The target is a contact-dependent growth inhibition system immunity protein.

Target sequence: MPFDPRLTLEQLEGEKWSPPAPHSTTLERSVADLRGRPVDSLSAWELARLIGQKIGLKFLVPYALERLLAEREQGLMFLDDDLLTALLRCGEFFRENEASLAAKLLAFAESLDDEGPYLPPLIEKFRCETSR

Starting nanobody, numbered sequentially along its chain: QVQLQESGGGLVQAGGSLRLSCAASGRTISDYHVGWFRQAPGKEREFVAAISARGIIRNYADSVKGRFTISRDNAKNTVYLQMNSLKPEDTAVYYCAARSRFDPDINDVYWGQGTQVTVSS

The predicted pose of the binder on its target:
Amino acid sequence: MPFDPRLTLEQLEGEKWSPPAPHSTTLERSVADLRGRPVDSLSAWELARLIGQKIGLKFLVPYALERLLAEREQGLMFLDDDLLTALLRCGEFFRENEASLAAKLLAFAESLDDEGPYLPPLIEKFRCETSR
Amino acid sequence: QVQLQESGGGLVQAGGSLRLSCAASGRTISDYHVGWFRQAPGKEREFVAAISARGIIRNYADSVKGRFTISRDNAKNTVYLQMNSLKPEDTAVYYCAARSRFDPDINDVYWGQGTQVTVSS
Repeated sequence: MPFDPRLTLEQLEGEKWSPPAPHSTTLERSVADLRGRPVDSLSAWELARLIGQKIGLKFLVPYALERLLAEREQGLMFLDDDLLTALLRCGEFFRENEASLAAKLLAFAESLDDEGPYLPPLIEKFRCETSR
Repeated sequence: QVQLQESGGGLVQAGGSLRLSCAASGRTISDYHVGWFRQAPGKEREFVAAISARGIIRNYADSVKGRFTISRDNAKNTVYLQMNSLKPEDTAVYYCAARSRFDPDINDVYWGQGTQVTVSS
């Protein structure tokens, strides 16, 4: 459902993570920091990092898909491969929680020119995962 | 801040080919999504082709599909537009544009100065 994107994931989930331990990885520290920032302040790259780590998917998946589609609607043709590929790797989440959005993402991805070797196998995996 | 310089434009007969180059300086082009746009006199700027920062996604305007190919060479810090089977309707000033994959503002786009392409019959 819609949420106020000026909120942080910490606020939306009602859960404040403990500070990362000393010597935690750069990824662990980055993800912890990103949970404390307003969702609407996150770049596509930062959203993709959270989604890739399966963090906040209930809120971030619909938000990121809407953002990806809005870029196309506004006449901006810079399709963000960080966001697209992160979403395509969430097939299990889409199947279990967001079946209608899965169809929307699949249709969008299949509409792209895919002249490279990377996108077709990712789309096929997503299609298989969301059809089970 | 990334700076973009287009080259490779010129006069060509219909059916001919040109390759445009978009050379980046100040920043590495691998951090950017890059697109080509064109503007004919009296018309609004229109999308031609784009390639994502990692090169996974390419997108083309319907009017150029099958004739134009976008590519990137990160070692040369350059993005290319190969234009084949050119038509008089392709006559325009061609601009490259870049948007950082790290910038949360999707409207933060950096533009080159443009290169003229003229296709004669």

All structures and effects on binding described here are computed, not measured.

The first candidate makes G55Y in CDR2, where glycine only grazes target D81. Under this mutation, predicted affinity moves upward, and the candidate becomes the parent for further changes. Y55 rests against target D81, T85 and Y118 and makes a backbone hydrogen bond to D81, while binder I57 and R58 reach target D114. The ring probably fills open surface, though it partly takes over contacts from binder I56.

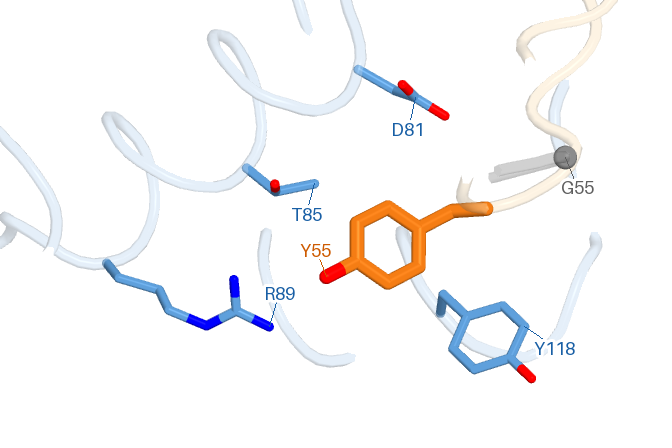
G55Y, with the old residue gray, the new one orange, and target D81, T85, R89 and Y118 blue. The close-ups each come from a single predicted structure, whose polar contacts are dashed; the discussion ignores those that don't recur across predictions.

R54D and R58Y come together in CDR2. The arginines make backbone hydrogen bonds to target D81 and D114 respectively, and R54 forms a salt bridge with target D82. This variant is predicted to associate far less readily than the parent. D54 puts negative charge beside D81 and D82, Y58 loses the bond to D114, and binder Y55 lets go of D81. Repulsion is a likely cause, but neither mutation is tested alone.

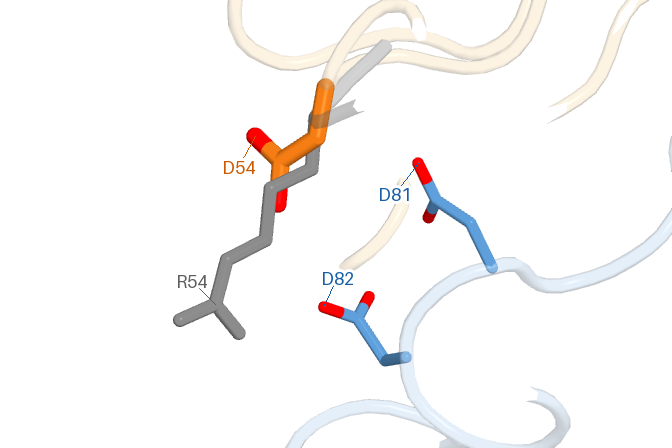
R54D beside target D81 and D82.

S52I replaces a CDR2 serine that sits against target D81 and hydrogen bonds to it. Carrying S52I, the binder forms a much weaker modelled interaction than the parent. The isoleucine cannot be placed reliably, so its contacts are unknown, though it lacks a hydroxyl to offer D81.

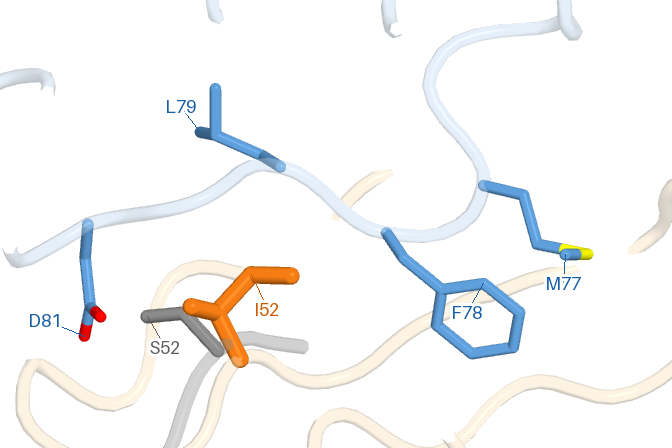
S52I with target M77, F78, L79 and D81.

S52N changes the same partner of target D81, and A53D replaces a neighbor that just brushes that aspartate. Modelling suggests that the binder loses a great deal of affinity. N52 keeps the hydrogen bond and D53 finds no lasting partner, but binder R54 and Y55 lose their backbone bonds to D81. The larger amide or the added charge may shift the loop.

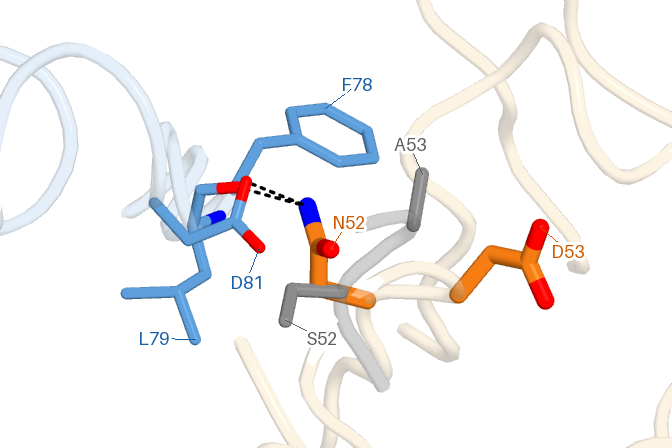
S52N and A53D near target F78, L79 and D81.

In CDR3, D103S and P104H alter an aspartate that skims target S43 and a proline that rests on it. Under these mutations, computed affinity rises, and both are carried forward. S103 stays at the margin, while H104 keeps the S43 contact and hydrogen bonds to target R37 and E46. The imidazole offers polar bonding that proline cannot, although removing the aspartate's charge may also help.

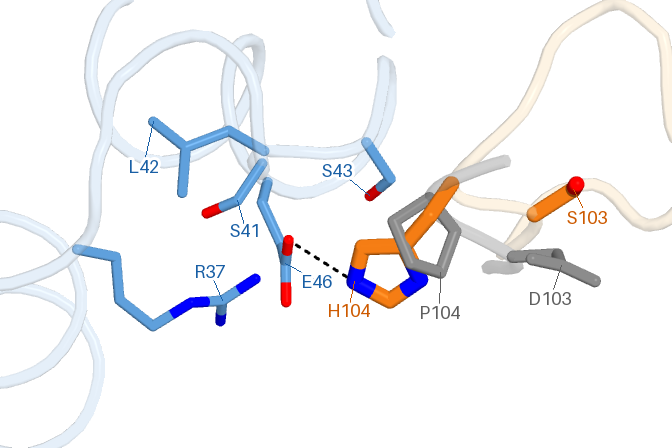
P104H and D103S with target R37, S43 and E46.

R101T replaces the CDR3 arginine that forms a salt bridge with target D82. The variant is expected to associate less readily than the parent. T101 hardly reaches target W45, the bridge is gone, and binder H104 loses its bond to target E46. Threonine seems to lack the reach and charge that this acidic site favors.

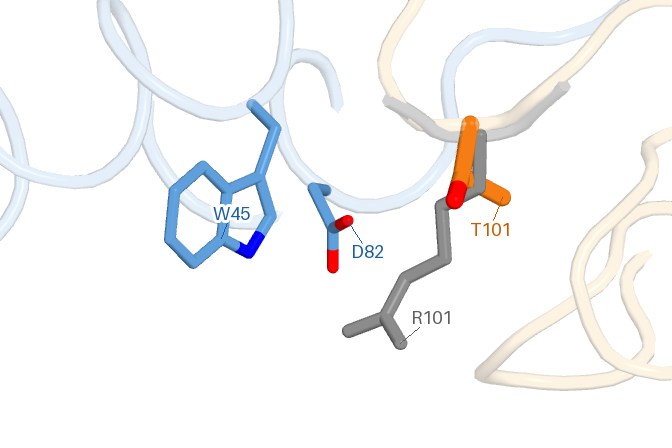
R101T with target W45 and D82.

R54S changes the CDR2 arginine paired with target D82, while I56G removes a side chain that only skirts target D81 and D114. With both, the predicted interaction is stronger than the parent's, and this candidate becomes the new parent. S54 keeps the backbone bond to D81 and trades the salt bridge for a hydrogen bond to D82. G56 remains peripheral, and binder I106 gains target Q74. Smaller residues may let the turn settle more easily, but the credit cannot be divided.

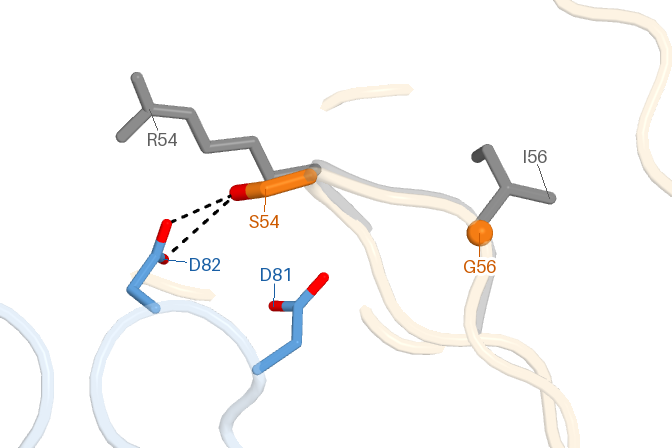
R54S and I56G beside target D81 and D82.

S52V and S54T exchange the serines that hydrogen bond to target D81 and D82, respectively. Modelling indicates a large loss of affinity. T54 preserves its position's bonds, whereas V52 lies against target L79 and D81 without one, and binder H33 loses its bond to the L79 backbone. The missing hydroxyl at 52 is a plausible cause, in line with S52I, though threonine may contribute.

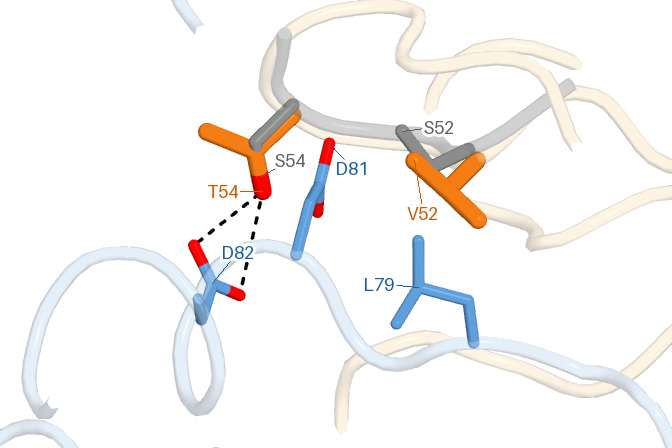
S54T and S52V with target L79, D81 and D82.

G56K puts lysine where glycine makes only glancing contact with target D81 and D114. Under G56K, predicted affinity moves downward. Lysine forms no salt bridge with either aspartate, and the contacts do not explain the decline. The turn may prefer glycine's backbone freedom.

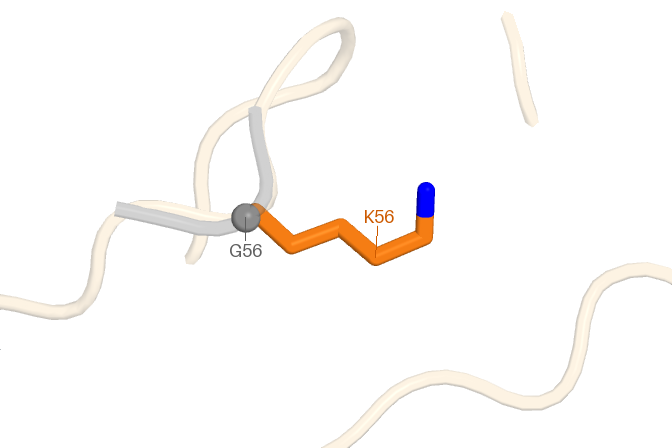
G56K, with no target residue close enough to be drawn.

N59H changes a CDR2 asparagine on the fringe of target R72, M77, L112 and D113. The variant is predicted to associate about as readily as the parent, which is kept. H59 hydrogen bonds to the M77 backbone and leans on L112, while binder I106 loses target Q74. The gains and losses may cancel.

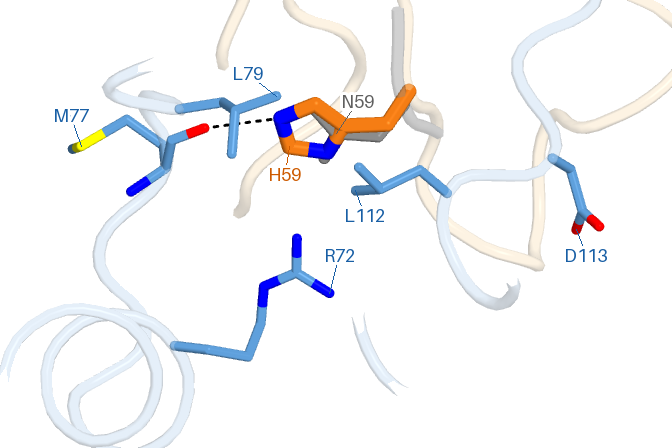
N59H among target R72, M77, L112 and D113.

H33L in CDR1 is paired with I106H in CDR3. H33 touches target F78 and hydrogen bonds to target D80 and the L79 backbone, while I106 lies against target E71 and Q74. Carrying both mutations, the binder forms a weaker computed interaction than the parent. L33 touches the same stretch without the hydrogen bonds, and H106 scarcely meets E71. Either loss could account for the result.

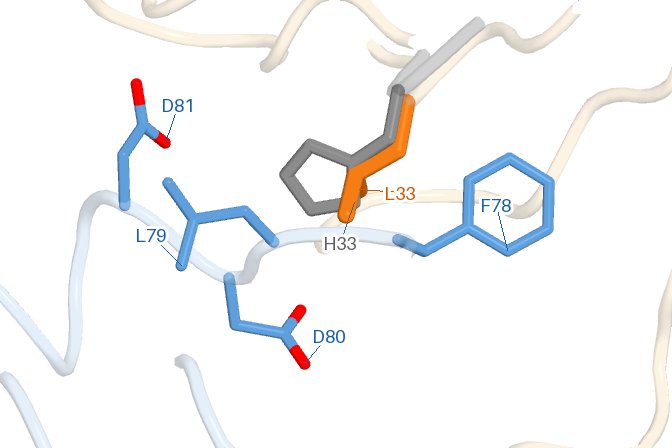
H33L against target F78, L79, D80 and D81.

F102P replaces the CDR3 phenylalanine that rests on target W45. Modelling suggests that the binder loses affinity. Proline still touches W45, but binder R101 loses its salt bridge to target D82, and binder H104 swaps its bond to target E46 for bonds to the backbone of target S41 and S43. Proline's rigidity probably redirects its neighbors.

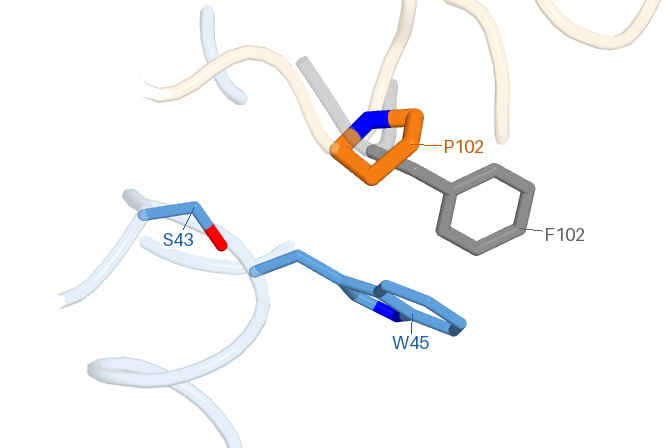
F102P beside target S43 and W45.

I57R changes the CDR2 isoleucine nestled among target L79, D114 and L119. Under this mutation, predicted affinity falls steeply. Arginine keeps those contacts and adds a salt bridge to target D81, but binder S54 loses its backbone bond to D81, and binder H33 its bond to target D80. A long, charged side chain between leucines may disturb more than its bridge repays.

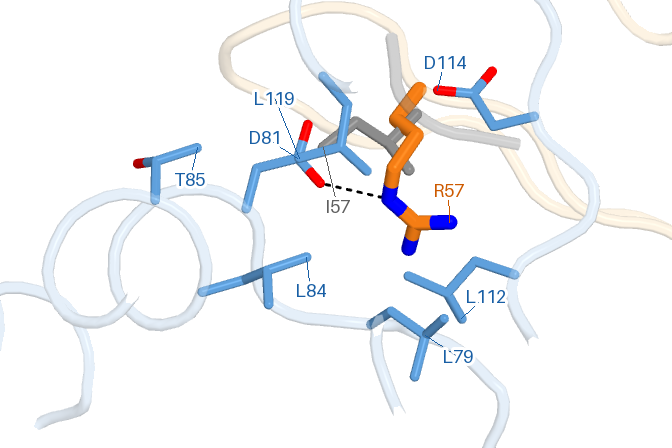
I57R among target L79, D81, D114 and L119.

G56F and R101Y put aromatic rings in place of the glycine near target D81 and D114 and the arginine paired with target D82. This variant is expected to associate less readily than the parent. F56 stays marginal, and Y101 settles on target W45 with no salt bridge. As with R101T, the lost charge pair is a likely cause, though replacing glycine may also cost something.

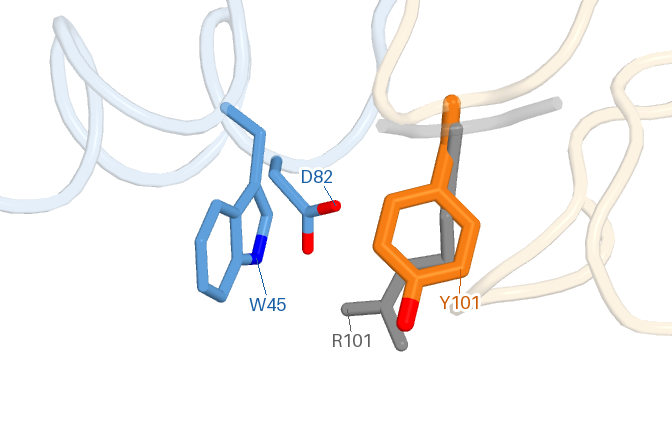
R101Y with target W45 and D82.

G35R adds a side chain in CDR1, where glycine lightly touches target F78. With it, the modelled interaction is weaker than the parent's. R35 lies against target M77 and F78 and hydrogen bonds to the backbone of target G75 and M77, but binder F37 loses target L76 and F78. Arginine appears to crowd out hydrophobic packing by the framework.

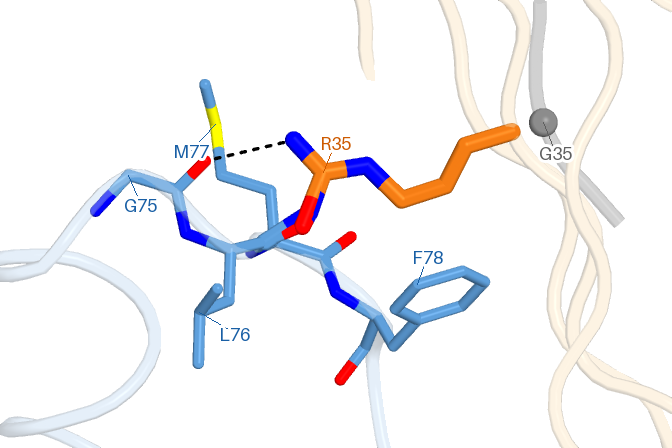
G35R with target G75, L76, M77 and F78.

H33Y and I57F enlarge the histidine bonded to target L79 and D80 and the isoleucine touching target L79, D114 and L119. Modelling points to a large loss of affinity. Y33 hydrogen bonds to target D82 instead, and F57 spreads onto target L84, T85 and Y118, while binder R58 and H104 lose their bonds to target D114 and E46. The added bulk may shift the binder, though neither ring is tested alone.

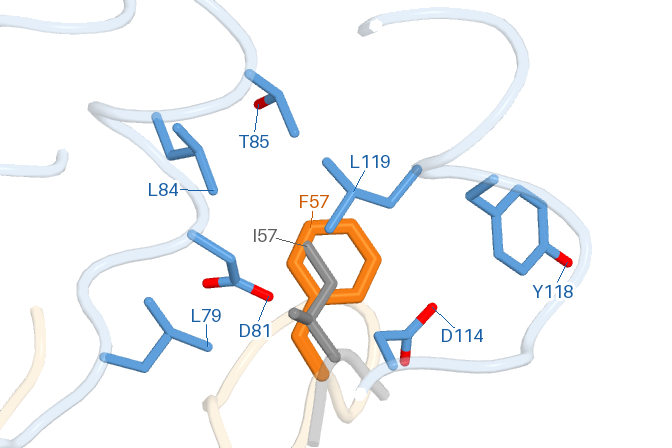
I57F among target L79, L84, T85, D114, Y118 and L119.

S52Y and N59E replace the serine bonded to target D81 and the asparagine lying loosely near target R72 and L112. Under these mutations, computed affinity drops, and the parent stays. Y52 hydrogen bonds to the backbone of target L79 instead of D81, and E59 forms a salt bridge with R72. Binder H33 loses its own bond to L79, and binder F47 and Y55 leave target M77 and D81. The new contacts seem not to compensate for those displaced.

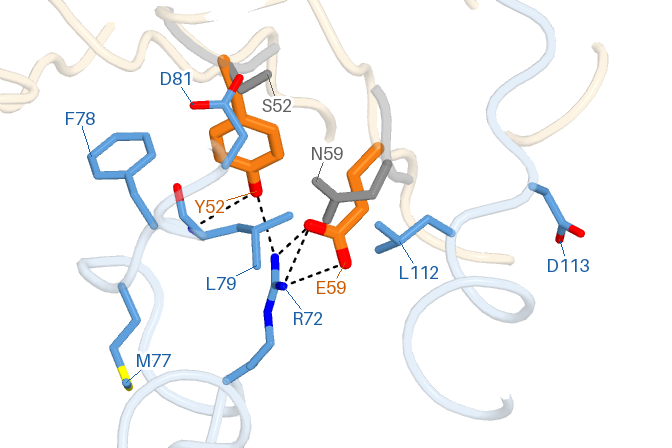
S52Y and N59E with target R72, F78, L79, D81 and L112.

The best design carries R54S, G55Y, I56G, D103S and P104H. It is predicted to bind far better than the starting nanobody, with a confidently modelled interface.

Final sequence: QVQLQESGGGLVQAGGSLRLSCAASGRTISDYHVGWFRQAPGKEREFVAAISASYGIRNYADSVKGRFTISRDNAKNTVYLQMNSLKPEDTAVYYCAARSRFSHDINDVYWGQGTQVTVSS

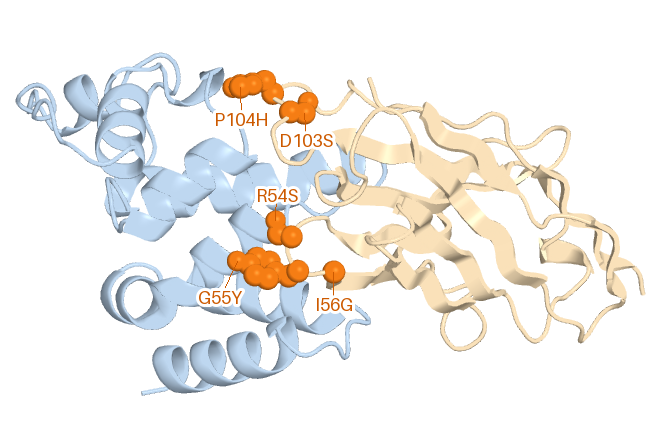
The final complex, with the target pale blue, the binder pale orange and the mutated side chains as orange spheres.

The predictions favor a binder that covers the target's hydrophobic L76 to L79 stretch and offers polar partners to the adjoining D80, D81 and D82. Binder F37, F47, V109 and W111 supply the hydrophobic cover. H33, S52 and S54 hydrogen bond to the aspartates, while R99 and R101 form salt bridges with target D80 and D82, and binder K65 with target D113.

In CDR2, the favored pattern is serine at 52, a small polar residue at 54, tyrosine at 55, glycine at 56 and isoleucine at 57. In CDR3, it is phenylalanine at 102 against target W45, serine at 103 together with histidine at 104 toward target E46, and isoleucine at 106.

The predictions argue against acidic residues near target D81 and D82, replacing binder S52 or R101, proline at 102, and arginine at 35 or 57. Several candidates add a salt bridge or broader packing yet lose predicted affinity, so a new contact is best weighed against those it displaces.